Client: My target is phosphohistidine phosphatase from Microbacterium: MMQLTLIRHAKSSWDDPDLSDFDRPLDRRGLRDAPVMAQLVAGRKQQIDVILSSTAVRAASTAQYFADALDCEIEFFDQLYNADPRRVADLVAAREEDNVAVVAHDPTLSILARHFSPQIPHMPTCAVAWFTWPANSWREALRTPPARVQYDIPRDTA

The starting design is a 92-residue minibinder: SHQEMYLAAFIMLFRLARTVSRIAPPGTEASATSRIFVRGGRRMVRVVVRLKYEGKERVMLREEVPNTEREIRRVSRKAIELVEAYARAVGQ

Computed backbone of the complex, before any changes:
Amino acid sequence: MMQLTLIRHAKSSWDDPDLSDFDRPLDRRGLRDAPVMAQLVAGRKQQIDVILSSTAVRAASTAQYFADALDCEIEFFDQLYNADPRRVADLVAAREEDNVAVVAHDPTLSILARHFSPQIPHMPTCAVAWFTWPANSWREALRTPPARVQYDIPRDTA
Amino acid sequence: SHQEMYLAAFIMLFRLARTVSRIAPPGTEASATSRIFVRGGRRMVRVVVRLKYEGKERVMLREEVPNTEREIRRVSRKAIELVEAYARAVGQ
Repeated sequence: MMQLTLIRHAKSSWDDPDLSDFDRPLDRRGLRDAPVMAQLVAGRKQQIDVILSSTAVRAASTAQYFADALDCEIEFFDQLYNADPRRVADLVAAREEDNVAVVAHDPTLSILARHFSPQIPHMPTCAVAWFTWPANSWREALRTPPARVQYDIPRDTA
Repeated sequence: SHQEMYLAAFIMLFRLARTVSRIAPPGTEASATSRIFVRGGRRMVRVVVRLKYEGKERVMLREEVPNTEREIRRVSRKAIELVEAYARAVGQ
């Protein structure tokens, strides 16, 4: 069984014009949402063996909240910054782990999530899309519709 | 604990992954891995820097160090030097 969790990074700030896009931090909303969504995922008994993260500050910061809640490794790939959906899928397909999370960017993650389940809307920041396949390899799984799909987004203070 | 995680291991390791990716030879996939754990009551981090080229993986550095800014900075500098040396050798 293969499990893929796609996580769009939490909300980031545009307030400092001297920072590059790469270095933009999470804003106040992102700092609130990331730990909440991480705890939600950790509470679901979904196994995540490794988190693959973009190196952008906003993605890495989001990934750390999830890694702490899940007690798992993060592996950072600069190639996930501005990757197209195929690059993300190829990186996942190369993994030995059966339970993989990816923290990366829009529009790439929204396109990839909708490829697996057309019912998923455009992912807002810190949205989480979870997919399972009965397949025993990533190459087989990623070419077929998932058996189960779950989709969660940050809410107001609930 | 939020603040410590942001300041200690974390910032340095994602910057390490970007740095080694930029200095690695063309066609090389670089990554840096972190895992926080406890040993003898002390917070530790396992750092692994890998280069993958044409399907072959090379571990440039693997260390377990206290999860402090000082130790992570030291390990990061060492990893960068090793990747730089590798890139020079391949480029010559």

Where does it sit?

Consultant: Its first helix lies against the target's V57, A60, S61, Q64 and F76, while its first strand pairs with the target's backbone at I74 and F76. All structures and outcomes here come from computation, not experiment.

Client: What does the binder swap F14->G do?

Consultant: F14, on the helix, rests against the target's V57, A60 and F76. The mutant scores far above the start and becomes the working design. Glycine only grazes the target's T55 and F76, but binder L7 now reaches target S61 and Y65. The ring probably kept the helix from settling.

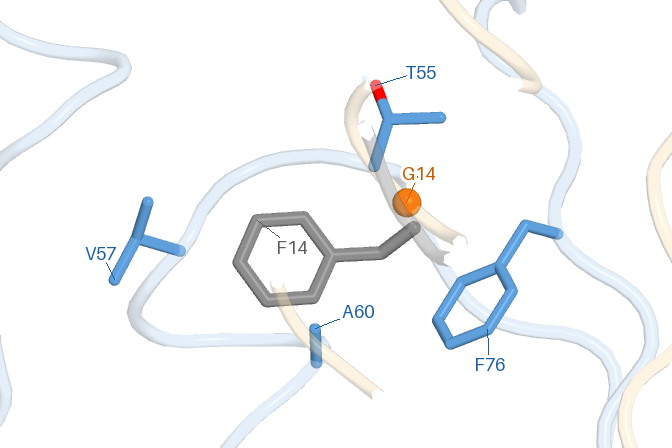
F14->G near target T55, V57, A60 and F76, with the old side chain gray, the new one orange and target residues blue. Here and below, any dashes link polar atoms that lie close in one sampled model; the text counts only contacts that most of the models share.

Client: And A30->I, on the strand?

Consultant: A30 just brushes the target's F76 and F77. Isoleucine scores below the working design, so alanine stays. The larger side chain hardly engages the target either, and binder L7 loses target Y65, suggesting that the bulk disturbs the fit.

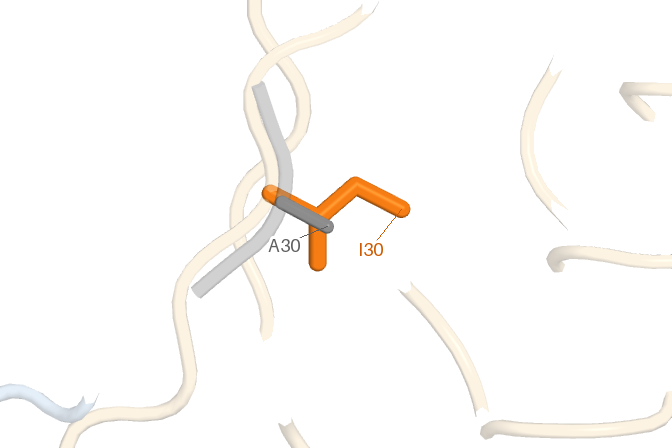
A30->I, with no target residue close enough to be drawn.

Client: What about G14->E?

Consultant: G14 lightly touches the target's T55 and F76. This mutant scores far below the working design. No reliable pose emerges, so contacts cannot explain it, though a long, charged side chain plausibly has no room here.

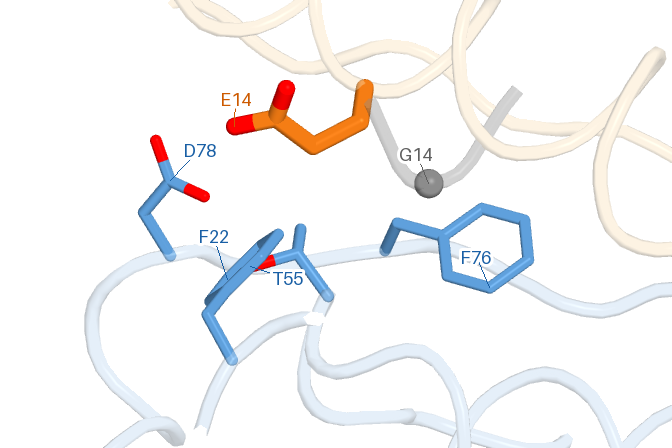
G14->E with target F22, T55, F76 and D78.

Client: How does R35->W fare?

Consultant: The strand's R35 forms a salt bridge with target D71, hydrogen-bonds to its backbone, and lies along C72 and E73. Tryptophan scores far below arginine. It keeps only target E73, and losing the charge pairing is the likely cost.

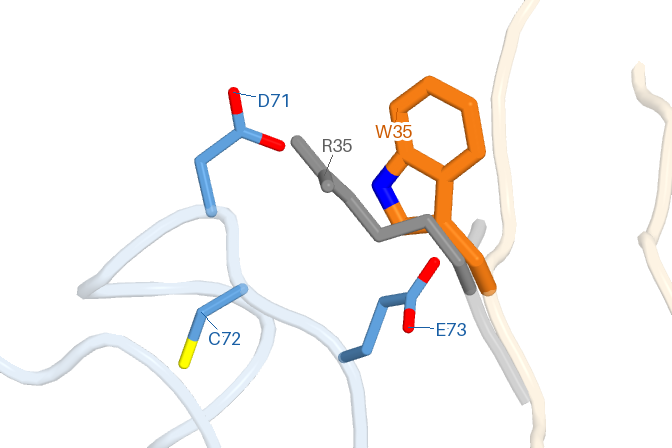
R35->W beside target D71, C72 and E73.

Client: And R35->Y?

Consultant: That replaces the same arginine, with its links to target D71, C72 and E73. The result scores far below the working design. Tyrosine hydrogen-bonds to D71, but the pose shifts and binder F10 leaves target F76. A neutral hydrogen bond seems a poor substitute for positive charge.

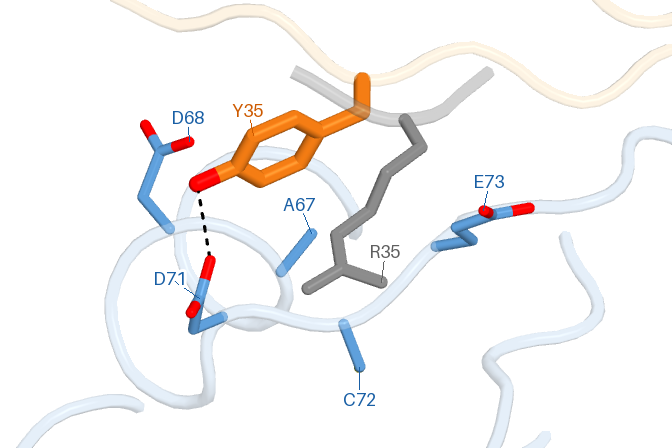
R35->Y with target A67, D68, D71, C72 and E73.

Client: What happens with L13->F?

Consultant: L13, on the helix, leans on the target's F76. The mutant scores about level with the working design, and leucine stays. Phenylalanine meets the same ring, so either hydrophobic side chain appears to serve.

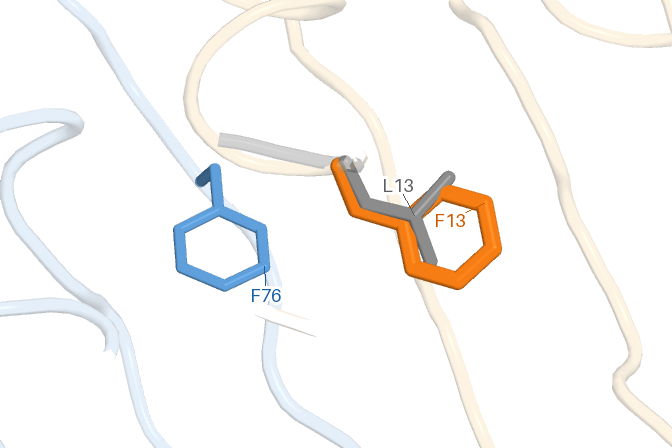
L13->F beside target F76.

Client: What about E29->P?

Consultant: E29, on the strand, lies against target F77 and hydrogen-bonds to Q79. With proline, the design scores far below the working one. Only a faint touch on Q79 remains at that position, and proline's constrained backbone may also suit the strand poorly.

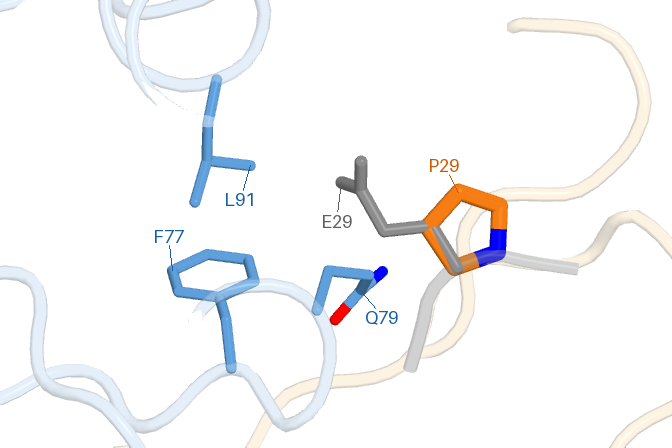
E29->P near target F77, Q79 and L91.

Client: And E29->L?

Consultant: Again the swap removes the glutamate touching target F77 and Q79. Leucine scores above it and joins the working design. It nestles against the target's F77, Q79 and L91, while binder S21 gains a hydrogen bond to Q79. This largely hydrophobic patch probably prefers a nonpolar partner that can reach it.

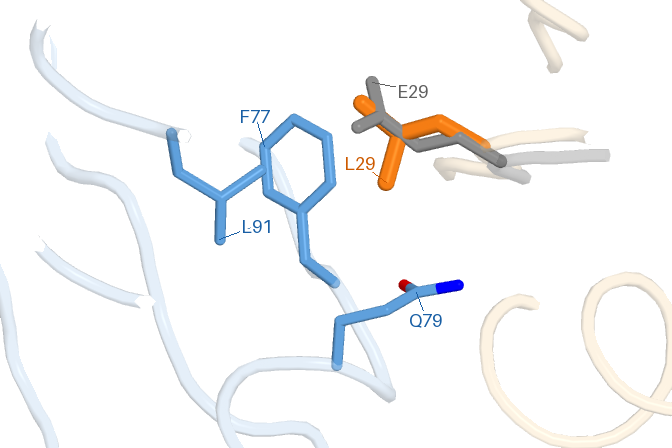
E29->L near target F77, Q79 and L91.

Client: What does S31->N do?

Consultant: The strand's S31 hydrogen-bonds to target E75 and fits against both E75 and F77. The mutant scores below the working design. Asparagine keeps the hydrogen bond and the F77 contact but loses the close fit against E75, so the shorter serine may match the spacing better.

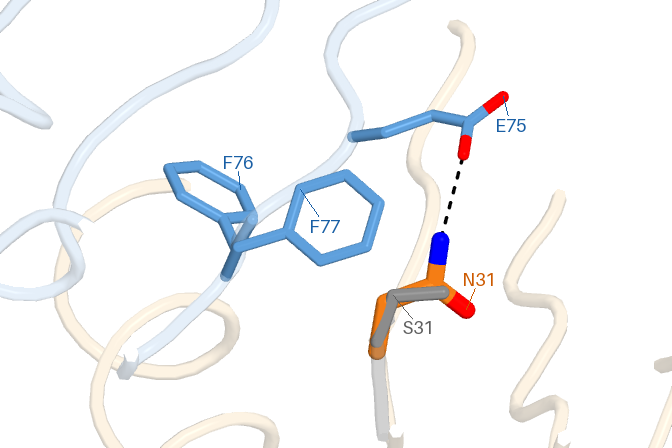
S31->N with target E75, F76 and F77.

Client: How about Y6->A?

Consultant: In the working design, this helix tyrosine has no consistent target contact. Alanine scores about the same and is not kept. It merely skims target Q64, so apparently little is lost or gained.

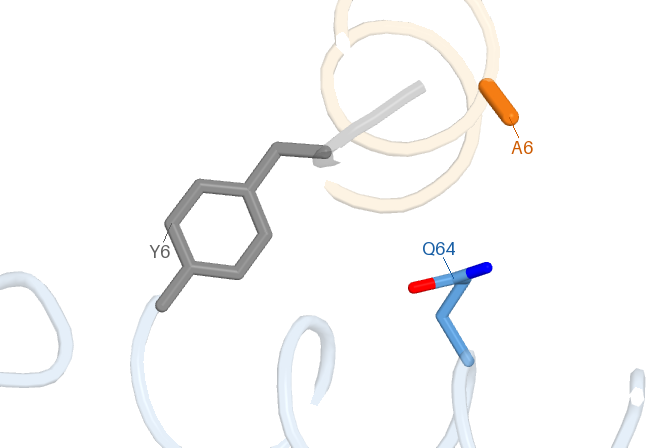
Y6->A near target Q64, with the old binder laid onto the new pose.

Client: And A17->Y?

Consultant: A17, on the helix, sits against the target's F76. Tyrosine scores far below alanine. It reaches target T55 and F76, but binder F10 and L13 both lose F76. The big ring likely wedges its neighbors away.

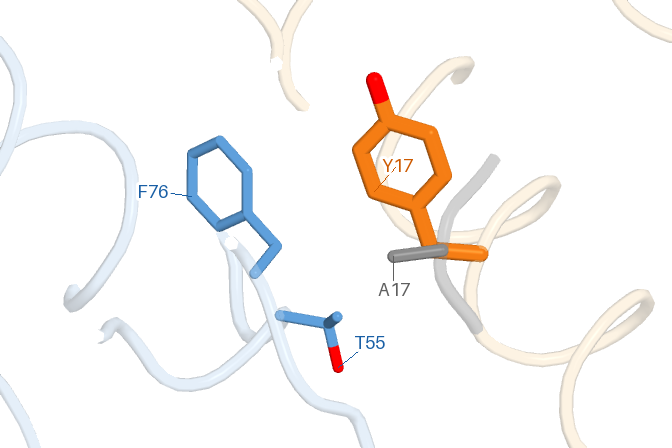
A17->Y beside target T55 and F76.

Client: What if A30->F and A32->Y come together?

Consultant: On the strand, A30 grazes target F76, F77 and Q79, and A32 makes a backbone hydrogen bond with F76. The pair scores far below the working design. Binder F30 makes little contact, while Y32 keeps the backbone bond and presses on target F76, which binder F10 and L13 lose. Crowding is plausible, but neither swap can be blamed alone.

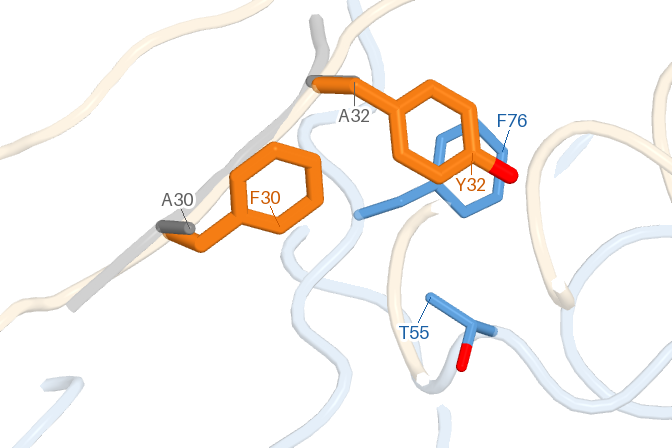
A30->F and A32->Y with target T55 and F76.

Client: And F10->A with R35->K?

Consultant: The helix's F10 touches target Q64, I74 and F76, and R35 engages target D71, C72 and E73. This mutant scores above the working design, and both swaps carry forward. Alanine sits against target A60 and Q64, while lysine preserves the salt bridge and the bond to D71's backbone. A smaller helix face may fit more easily with the charge intact, though the two effects cannot be separated.

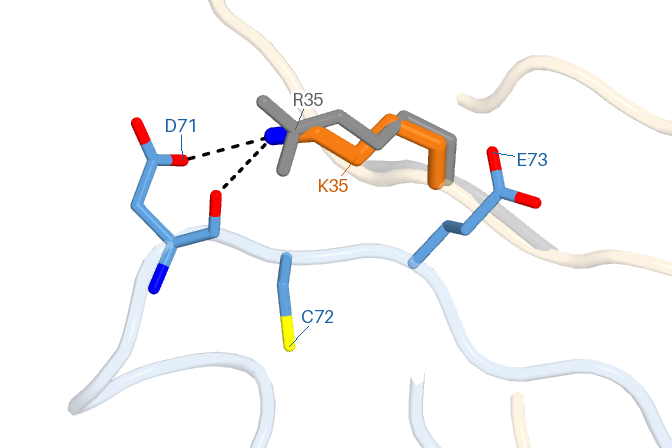
R35->K beside target D71, C72 and E73.

Client: What about S34->A?

Consultant: Binder S34 pairs backbone to backbone with target I74. The mutant scores roughly even with the working design, so serine stays. That pairing survives, presumably because it needs no hydroxyl, although binder K35 loses its bond to the backbone of target D71.

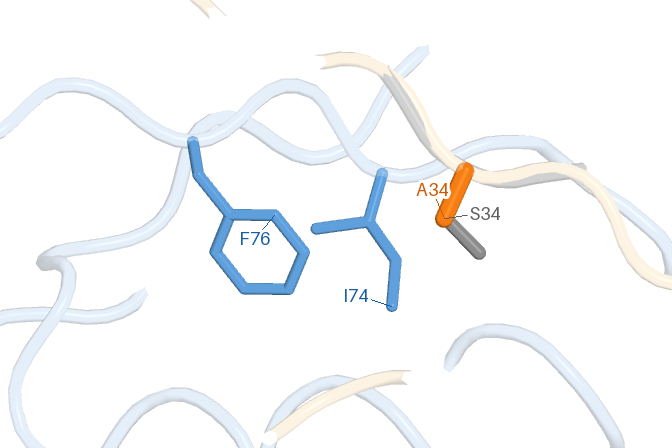
S34->A near target I74 and F76.

Client: How does A32->D fare?

Consultant: A32 bonds through its backbone to target F76. Aspartate scores on a par with alanine and is not adopted. The backbone bond holds and binder T33 picks up target E75, suggesting that the pairing tolerates a modest side chain here, even a charged one.

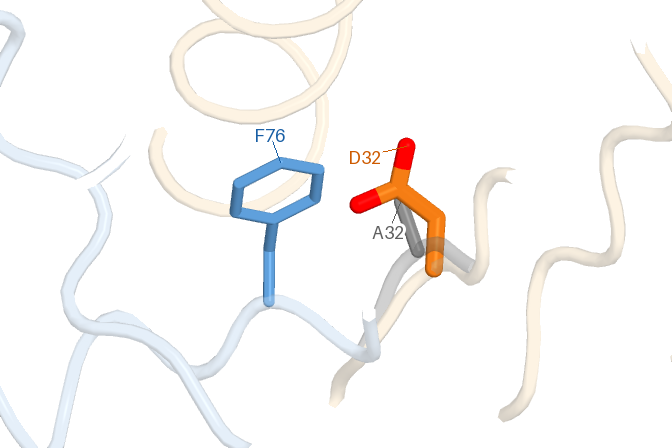
A32->D beside target F76.

Client: And L7->N?

Consultant: L7, on the helix, lies across the target's S61, Q64 and Y65. The two versions score about alike, and leucine remains. Asparagine retains only S61, so the contacts do not explain why the swap costs so little.

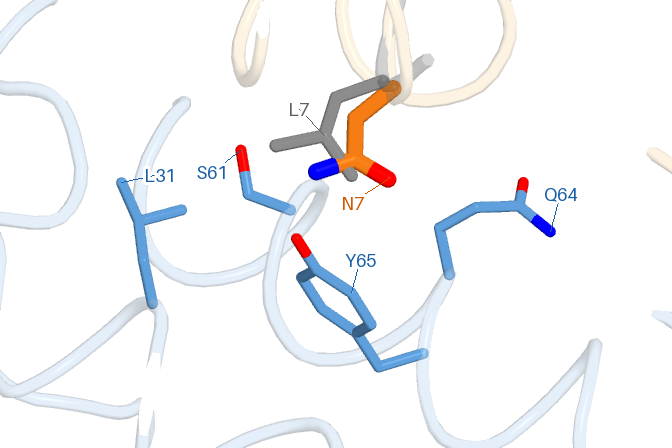
L7->N with target L31, S61, Q64 and Y65.

Client: What about I11->V together with A32->Y?

Consultant: The helix's I11 touches target V57, and A32 pairs with the backbone of target F76. Together the swaps score far below the working design. Valine still meets V57, while tyrosine keeps the backbone bond and adds its ring against F76. Both mutants containing Y32 fare badly, which casts suspicion on its bulk, but neither isolates it.

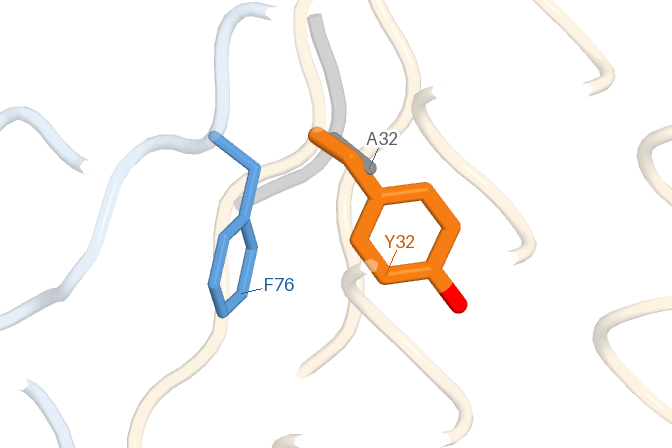
A32->Y beside target F76.

Client: And L13->D?

Consultant: L13 gives the target's F76 a hydrophobic neighbor. Aspartate scores far below leucine. It still touches F76, but binder K35 loses target C72 and the bond to D71's backbone. Holding a carboxylate against an aromatic ring, partly away from water, is probably costly.

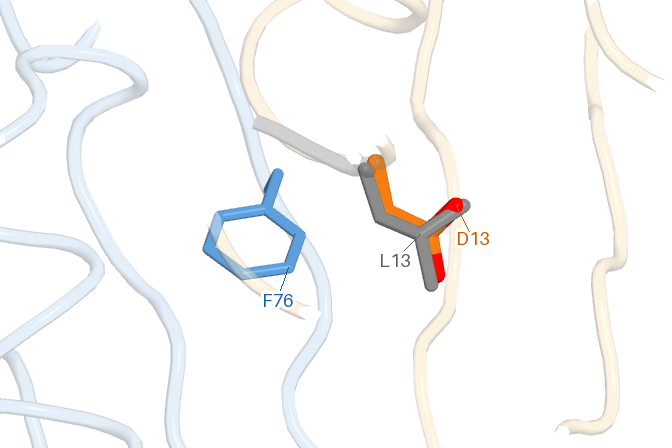
L13->D beside target F76.

Client: Which design comes out best overall?

Consultant: The one carrying F10->A, F14->G, E29->L and R35->K. It scores far above the start, and its interface is predicted with confidence. Its sequence is: SHQEMYLAAAIMLGRLARTVSRIAPPGTLASATSKIFVRGGRRMVRVVVRLKYEGKERVMLREEVPNTEREIRRVSRKAIELVEAYARAVGQ

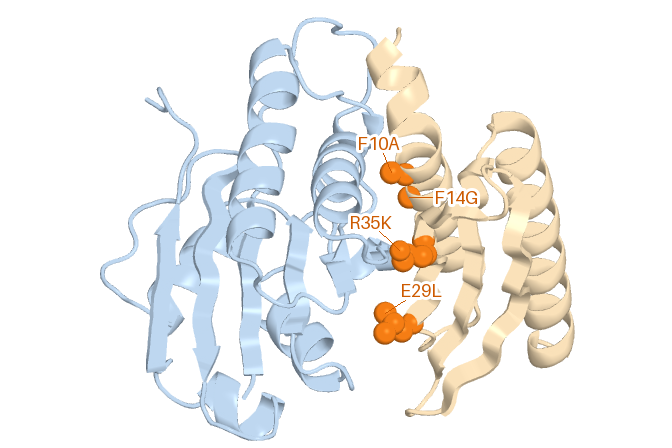
The whole final complex, with the target pale blue, the binder pale orange and side chains that differ from the start as orange spheres.

Client: So what does this target want from a binder?

Consultant: The predictions favor a helix with small residues facing the target: glycine at binder position 14, alanine at 17, and perhaps alanine at 10. Position 13 does best with a hydrophobic side chain, leucine or phenylalanine, against target F76. Binder R15 and R18 form modelled salt bridges with target D23 and D78, though no swap tests them.

Along the binder's strand, they favor backbone pairing from positions 32 and 34 to target F76 and I74, leucine at 29 against target F77 and L91, alanine at 30, serine at 31 for target E75, and lysine or arginine at 35 for target D71. They disfavor large side chains at binder positions 14 and 17, aspartate at 13, proline at 29, aromatic rings at 35, and probably tyrosine at 32.